# Substitutions in a nanobody against a HicB-like antitoxin

The target is a protein from Cytophagales containing the HicB-like antitoxin domain of a toxin-antitoxin system. The binding site spans β-strands with exposed aromatic side chains, the acidic loops beside them and the edge of a helix.

Target sequence: MHEMKSRNYKVHITKQEDGGYMANIPSLQHCFSFGETIEEAIEHVKEALEGVLMVMEEKGLPIPDDNDVIEASITISESSSKNRLSNLVSA

Starting nanobody: QVQLVESGGGLVQAEGSLRLSCLVSGDISSIYRLGWYRQAPGKQREFVARITNSGKTRYADSVRGRFTISKDNSKKTLYLQMGSLQPEDTAVYYCRLTTEDGYWGQGTQVTVSS

The predicted pose of the binder on its target:
């Protein structure tokens, strides 16, 4: 066997209103879990990922990965009033 | 597909008790959390309590020690036992199932008179 090849997956972490965190992998359908901490949520979604991948291999489905995905974020400052945002749109 | 039906609300005097029920039906993931939220007139909806599939509970500070969340997996029913009720507990109480998505019931009115 040759050296291992890796598949990279992006994990989204969402703080939950009822406490704790949800982790999900957007490139895979139904690949999510919960944890009381971010670290626990990541651990649990990795287990879910391993299960999803095993089922996809058994069914012969193409397995996506995120090796070519780049994520970025954009921050927009917003006042407590909607008037500031509507002024930006009305120009 | 997933439906949540609350029951058990009503009018009760201060210091009284009520038990709310929420029947969960439909095809759901084995990975979920069940909870209660409430919304009083003129206020934002607020978290009350939740229970994970493994049974871990969490409560809002305003209800800790007075309310108890539980579930009966065989009946697919979530409960909220409410004790030492006060007028400020008056609200519509909503059941929520949290999975990959979120599902809400229609709510049940709880009114606590002084």

Numbering is sequential along each chain and follows no antibody scheme. All structures and binding outcomes are in silico predictions from a model of the interface, not measurements.

At the start, binder I31, R33, T98 and E100 cover the aromatic patch of target F32 and F34. Binder R33, Y37, R45, F47, R50 and R58 surround the target's E17–G19 turn, and R50 also pairs with target E36. Each mutant is made from the working design, the best-ranked sequence so far, and compared with it.

## I31A + K56S + E100Q

Binder I31 in CDR1 rests on target F32 and F34, while K56 in CDR2 grazes target E36 and E40. E100 in CDR3 hydrogen-bonds to target H30 and touches F32. Computed binding is essentially unchanged, so the starting sequence stays. A31 keeps target F34 and Q100 keeps target F32, suggesting that the lost contacts are dispensable or offset.

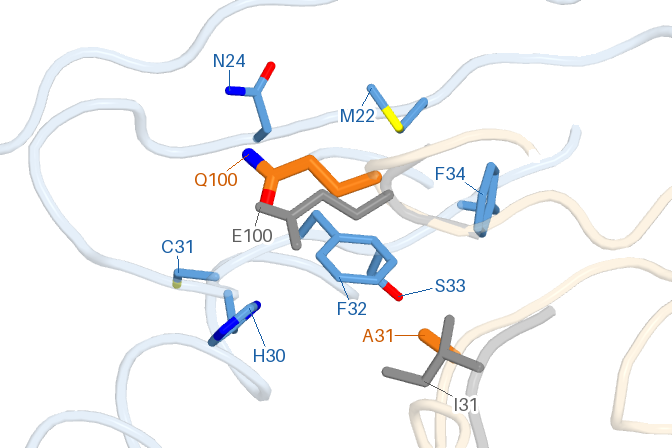
I31A and E100Q near target H30, F32 and F34, with old side chains gray, new ones orange and target residues blue. In every panel, a dashed line is a polar contact in that particular model; the text follows the consensus of the predictions, so the two can differ.

## R33P + T52S + G55D

Binder R33 in CDR1 forms a salt bridge with target D18 and contacts Q16, G19 and F34. In CDR2, T52 brushes target E36 and G55 has no steady partner. The mutant ranks far lower and cannot be placed reliably. Proline removes a charge pair and restricts the backbone, making it the likeliest cause, though it is not isolated.

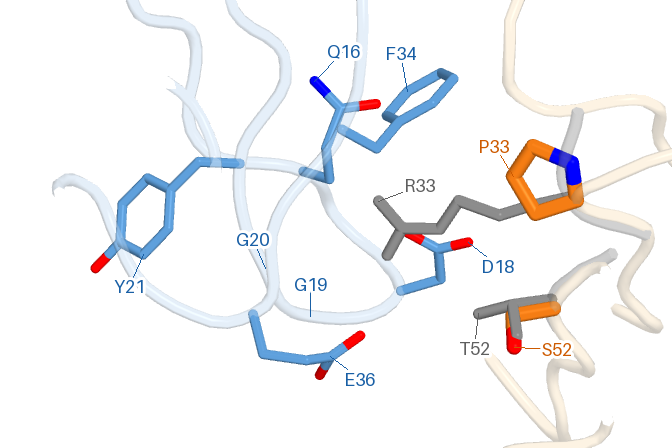
R33P and T52S, overlaid on the working design's pose, near target Q16, D18, F34 and E36.

## R50L + R58L + T99G

The CDR2 arginines R50 and R58 hydrogen-bond to the backbone of target D18, and R50 pairs with target E36. Binder T99 only skims the aromatic patch. The predicted effect is strongly negative, with no dependable binding geometry. Leucine offers neither charge nor side-chain hydrogen bonds, which probably suits the acidic loops poorly.

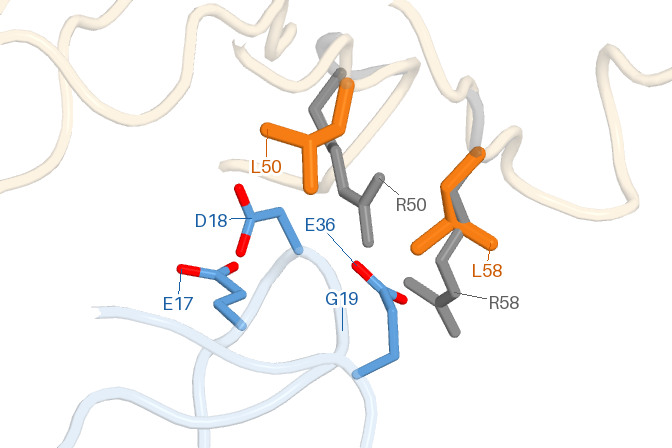
R50L and R58L, overlaid on the working design's pose, beside target D18, G19 and E36.

## S29P + I31A + E100Q

Binder S29 in CDR1 hardly reaches target F32, I31 covers both phenylalanines, and E100 contacts target H30 and F32. Computed binding goes up, and this mutant becomes the working design.

P29 and Q100 lie against target F32, and A31 fits across target F32, S33 and F34, although binder R58 loses its backbone hydrogen bond. Because I31A + E100Q is neutral alongside K56S, the difference points to P29, to retaining K56, or to both. Proline may stiffen CDR1 while presenting a nonpolar ring to the phenylalanine.

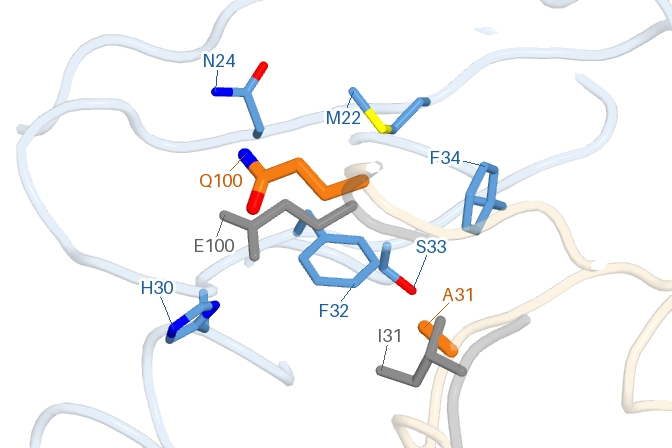
I31A and E100Q beside target H30, F32, S33 and F34.

## P29G + A31V + R33K + R58Y

Binder P29 and A31 sit on the aromatic patch, and R58 touches target G19. R33 now bridges target D18 and E36, bonds to the backbone of G19 and G35, and contacts F34. This combination ranks lower. G29 loses contact, V31 misses target S33, and K33 retains only target D18 and F34. A hydrogen bond from Y58 to target E36 apparently fails to compensate.

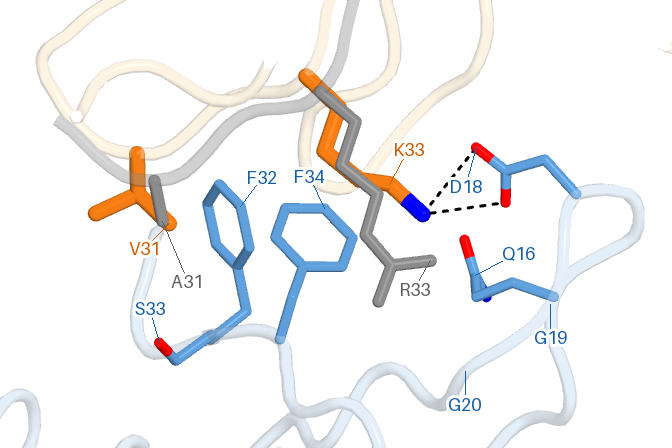
A31V and R33K near target D18, F32, S33 and F34.

## I28V + R33L + K56S

Binder I28 has no lasting contact, R33 holds its polar network, and K56 pairs with target E40. Computed binding goes down. L33 touches only target F34, which binder A31 no longer reaches, and S56 hydrogen-bonds to target E36. Removing positive charges beside an acidic surface plausibly accounts for the decline.

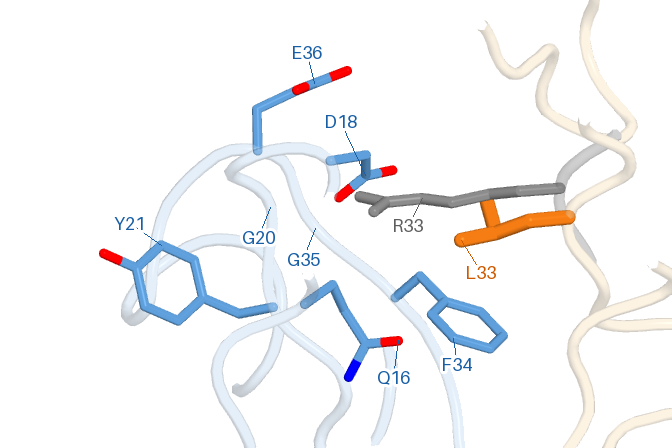
R33L among target Q16, D18, F34 and E36.

## K56E + R58K + T99S

Binder K56 pairs with target E40, R58 lies on target G19, and T99 in CDR3 meets target F32. The predicted effect is negative. E56 brings a carboxylate close to target E36 and E40, where repulsion is likely. K58 scarcely reaches the turn, and although S99 keeps target F32, binder P29 loses it.

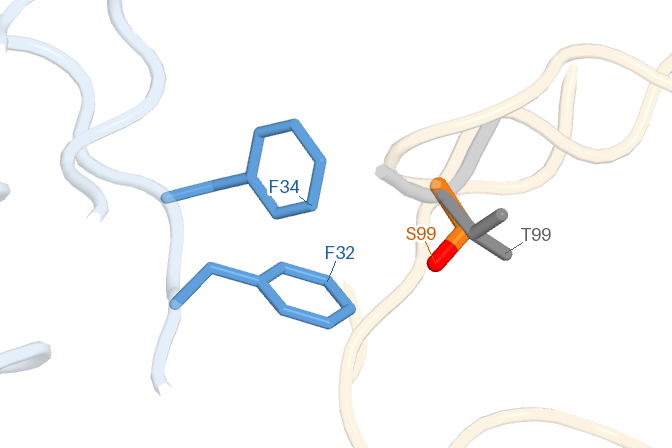
T99S next to target F32 and F34.

## R33T + R50N + Q100I

Binder R33 and R50 both engage target D18 and E36, while Q100 rests on target F32. Computed binding falls sharply, and the model finds no convincing complex. Threonine and asparagine are probably too short, as well as uncharged, to replace the arginines. The share due to I100 is unknown.

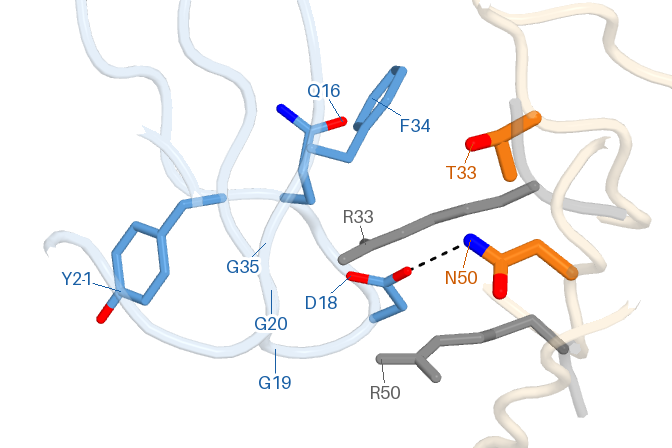
R33T and R50N near target Q16, D18, G19 and F34.

## R33L + S54Y + G55D + G102I

Binder R33 links target D18 and E36, whereas S54 and G55 in CDR2 and G102 in CDR3 have no steady partners. The mutant ranks higher, and all four substitutions are carried forward.

Y54 lies against target F34 and H44 and hydrogen-bonds to E36 and the backbone of F34 and G35. L33 contacts target Q16 and F34, and binder R96 gains a salt bridge to target E17, while K56 loses its own to target E40. D55 and I102 make no stable contact. Since R33L also appears in a lower-ranked mutant, the long reach of tyrosine is the likeliest source of the gain, though it is not tested alone.

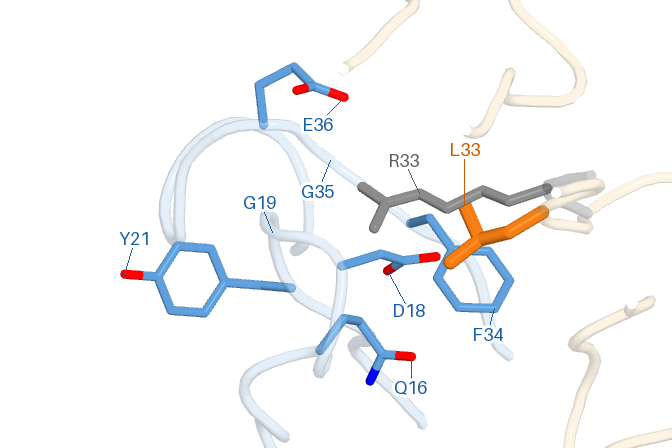
R33L beside target Q16, D18, F34 and E36.

## Y32F + R58Q + T98E + T99V

Binder Y32 grazes target F34, and R58 touches target G19 and now pairs with E36. T98 and T99 rest on target F34 and F32, respectively. A large negative effect is predicted, leaving the pose unresolved. Q58 gives up a charge pair and E98 would press a charge against an aromatic face, so either could be responsible.

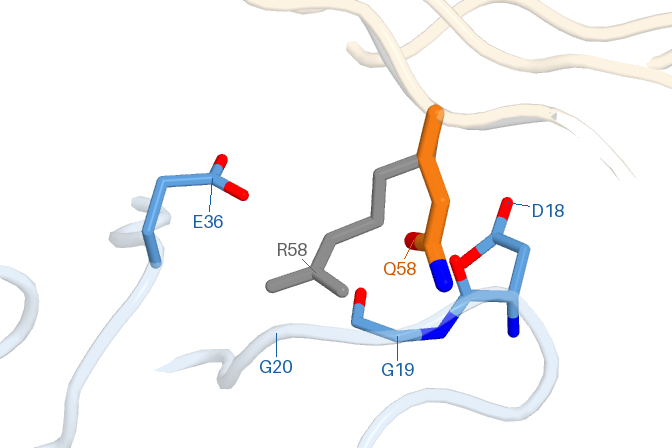
R58Q, overlaid on the working design's pose, near target D18, G19 and E36.

## Y32E + R50G + R58A

Binder Y32 is marginal to the interface, while R50 and R58 each contact the turn and pair with target E36. The mutant ranks far lower and has no trustworthy placement. As with the earlier leucine pair, losing both arginines probably releases the acidic loops, and E32 may add repulsion.

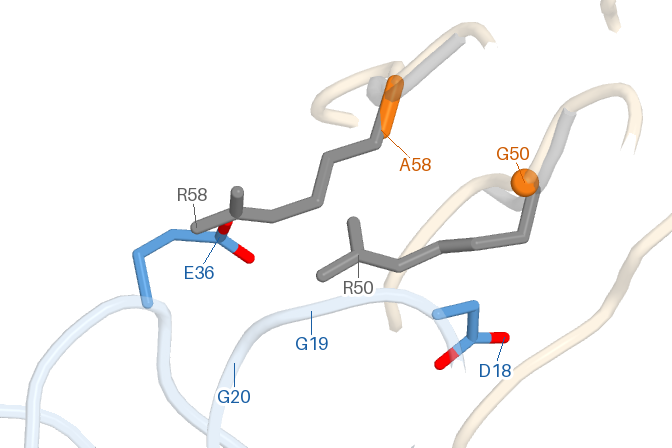
R50G and R58A, overlaid on the working design's pose, beside target D18, G19 and E36.

## P29L + L33Q + R50L

Binder P29 touches target F32, L33 meets target Q16 and F34, and R50 engages target D18, G19 and E36. Computed binding drops. L29 extends to target H30, but Q33 loses target Q16 and L50 only brushes target D18. Binder Y54 also sheds part of its network, suggesting that the disturbance spreads along CDR2.

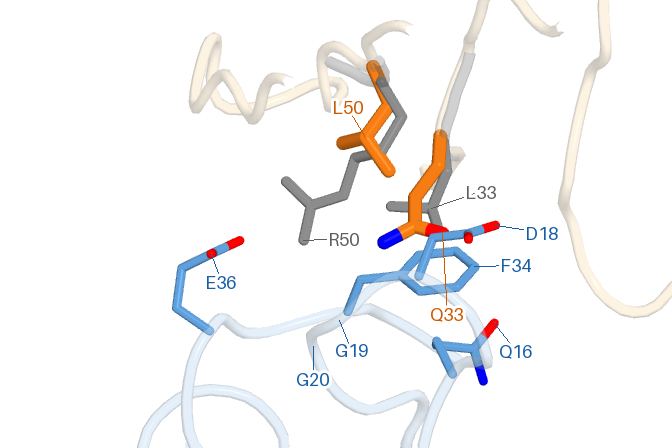
L33Q and R50L near target Q16, D18, F34 and E36.

## S30P + K56S + T57I

Of these binder residues only K56 has a steady contact, against target E36. The ranking hardly moves, and the working design is retained. S56 hydrogen-bonds to the same glutamate, while P30 and I57 stay out of contact. Lysine therefore seems replaceable in this background, where it no longer forms a salt bridge.

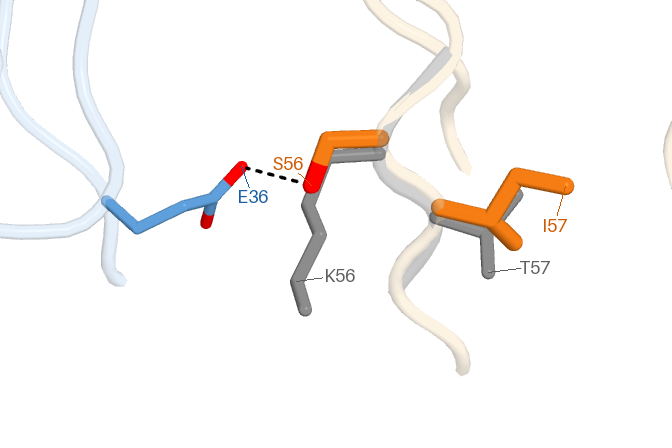
K56S and T57I beside target E36.

## L33P + Y54T + Q100E

Binder L33 contacts target Q16 and F34, Y54 spans target F34–E36 and H44, and Q100 lies on target F32. The predicted effect is strongly negative. Without a reliable pose the cause is uncertain, but proline may distort the backbone at the end of CDR1, and threonine lacks the reach of tyrosine.

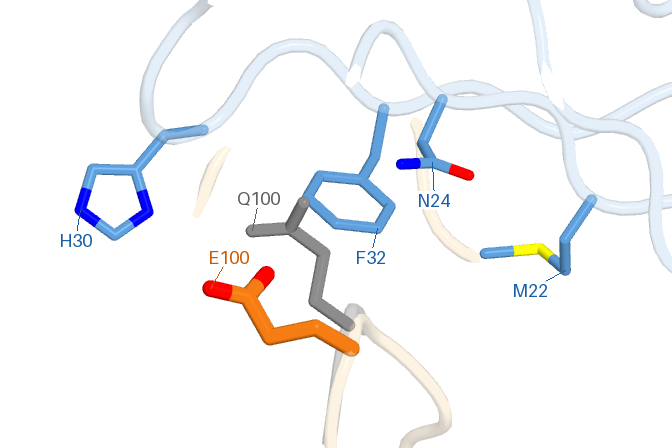
Q100E among target M22, N24, H30 and F32.

## L33I + R50Q + Y54I + R96K

Binder L33 and Y54 both touch target F34, while R50 and R96 pair with target E36 and E17, respectively. Computed binding goes down steeply, and no well-defined complex emerges. Losing the charge of R50 and the phenol ring of Y54 seems more damaging than the two conservative substitutions, although their effects cannot be separated.

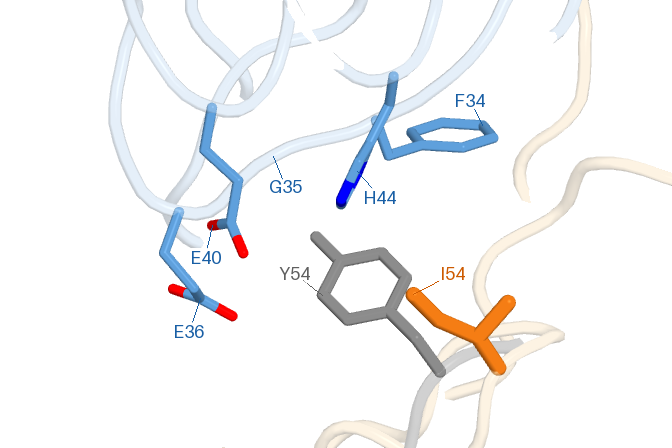
Y54I near target F34, G35, E36 and H44.

## S30P + T52S + N53S

Binder T52 lightly touches target E36, and S30 and N53 have no regular partners. The predicted effect is positive, making this the working design.

None of the new side chains holds a steady contact. Binder R50 gains a hydrogen bond to the backbone of target D18. Y54 gains one to target S33 but loses its packing on F34 and its bond to G35, and binder A31 leaves target F32. These exchanges do not clearly explain the gain, which may reflect loop shape.

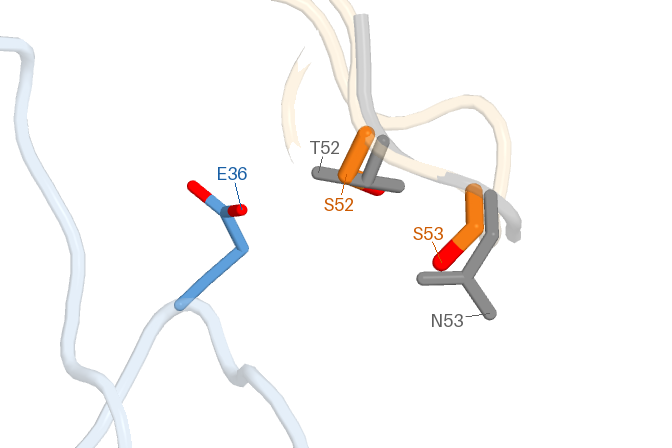
T52S and N53S near target E36.

## A31I + Y54S + Q100E + I102G

These substitutions restore starting residues. Binder A31 touches target S33 and F34, Y54 contacts target S33 and H44, and I102 has no partner. Q100 now lies against target M22 and F32 and hydrogen-bonds to N24 and H30. The mutant ranks far lower. I31 still covers the aromatic patch, but S54 loses contact and E100 gives up target M22 and N24, the likely sources of the decline.

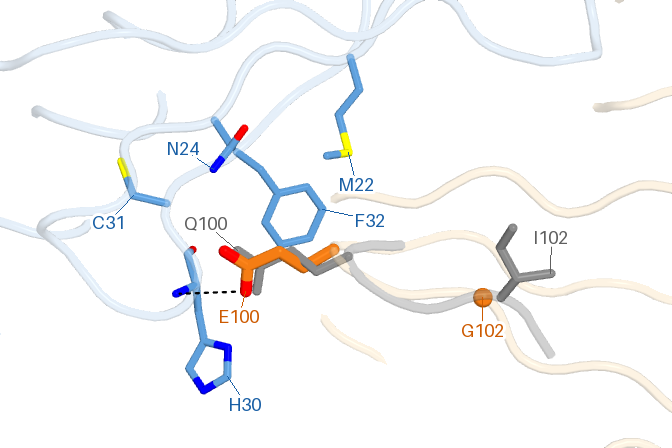
Q100E and I102G near target M22, N24, H30 and F32.

## A31I + Y54T + Q100E

Binder A31, Y54 and Q100 start from the same strand, helix and loop contacts, and I102 is left in place. Computed binding falls a long way. T54 has no steady partner, E100 holds only target H30 and F32, and binder R50 loses its backbone hydrogen bonds. The decline thus does not require I102G, and the missing tyrosine is a plausible contributor.

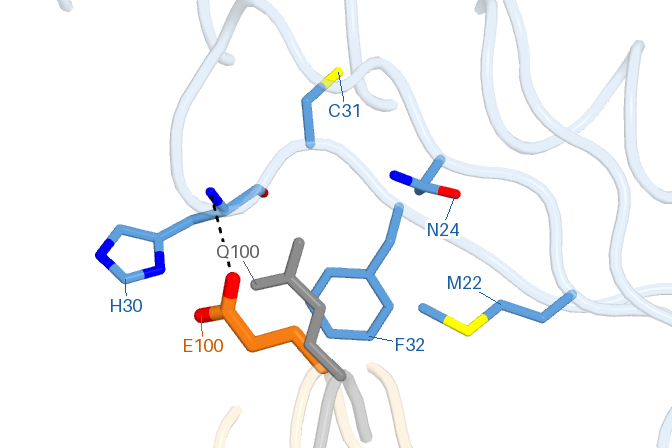
Q100E beside target M22, N24, H30 and F32.

## The resulting design and the target's preferences

The best design overall carries S29P + S30P + I31A + R33L + T52S + N53S + S54Y + G55D + E100Q + G102I. It ranks far above the start, with a confidently predicted interface.

Final sequence: QVQLVESGGGLVQAEGSLRLSCLVSGDIPPAYLLGWYRQAPGKQREFVARISSYDKTRYADSVRGRFTISKDNSKKTLYLQMGSLQPEDTAVYYCRLTTQDIYWGQGTQVTVSS

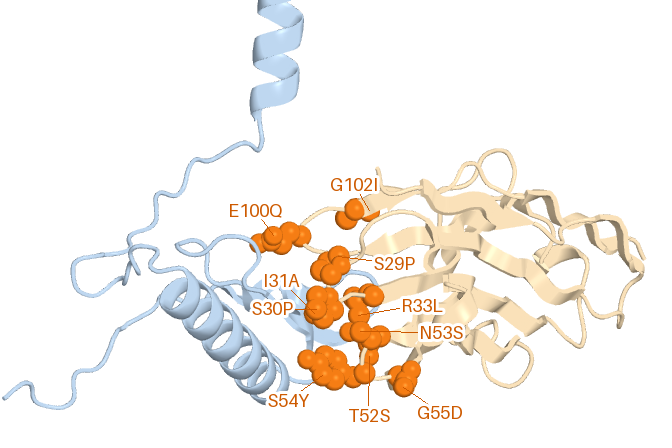
The final complex, with the target pale blue, the binder pale orange and side chains that differ from the start as orange spheres.

The predictions favor uncharged side chains over target F32 and F34, supplied by binder P29, A31, L33, T98 and T99. At the edges of this patch they favor a tyrosine at binder position 54, reaching target S33 and H44, and a neutral glutamine at 100, bonding to target N24 and H30. For the acidic loops they favor arginine: binder R50 and R58 hold the turn and target E36, and R96 pairs with target E17. Framework Y37 and F47 add aromatic packing on target E17 and D18.

Every mutant that replaces binder R50, R58 or Y54 ranks lower. The predictions also disfavor mutants with proline at binder position 33 or glutamate at 32, 56 or 98. Because substitutions are always tested in groups, each single-position preference remains an inference.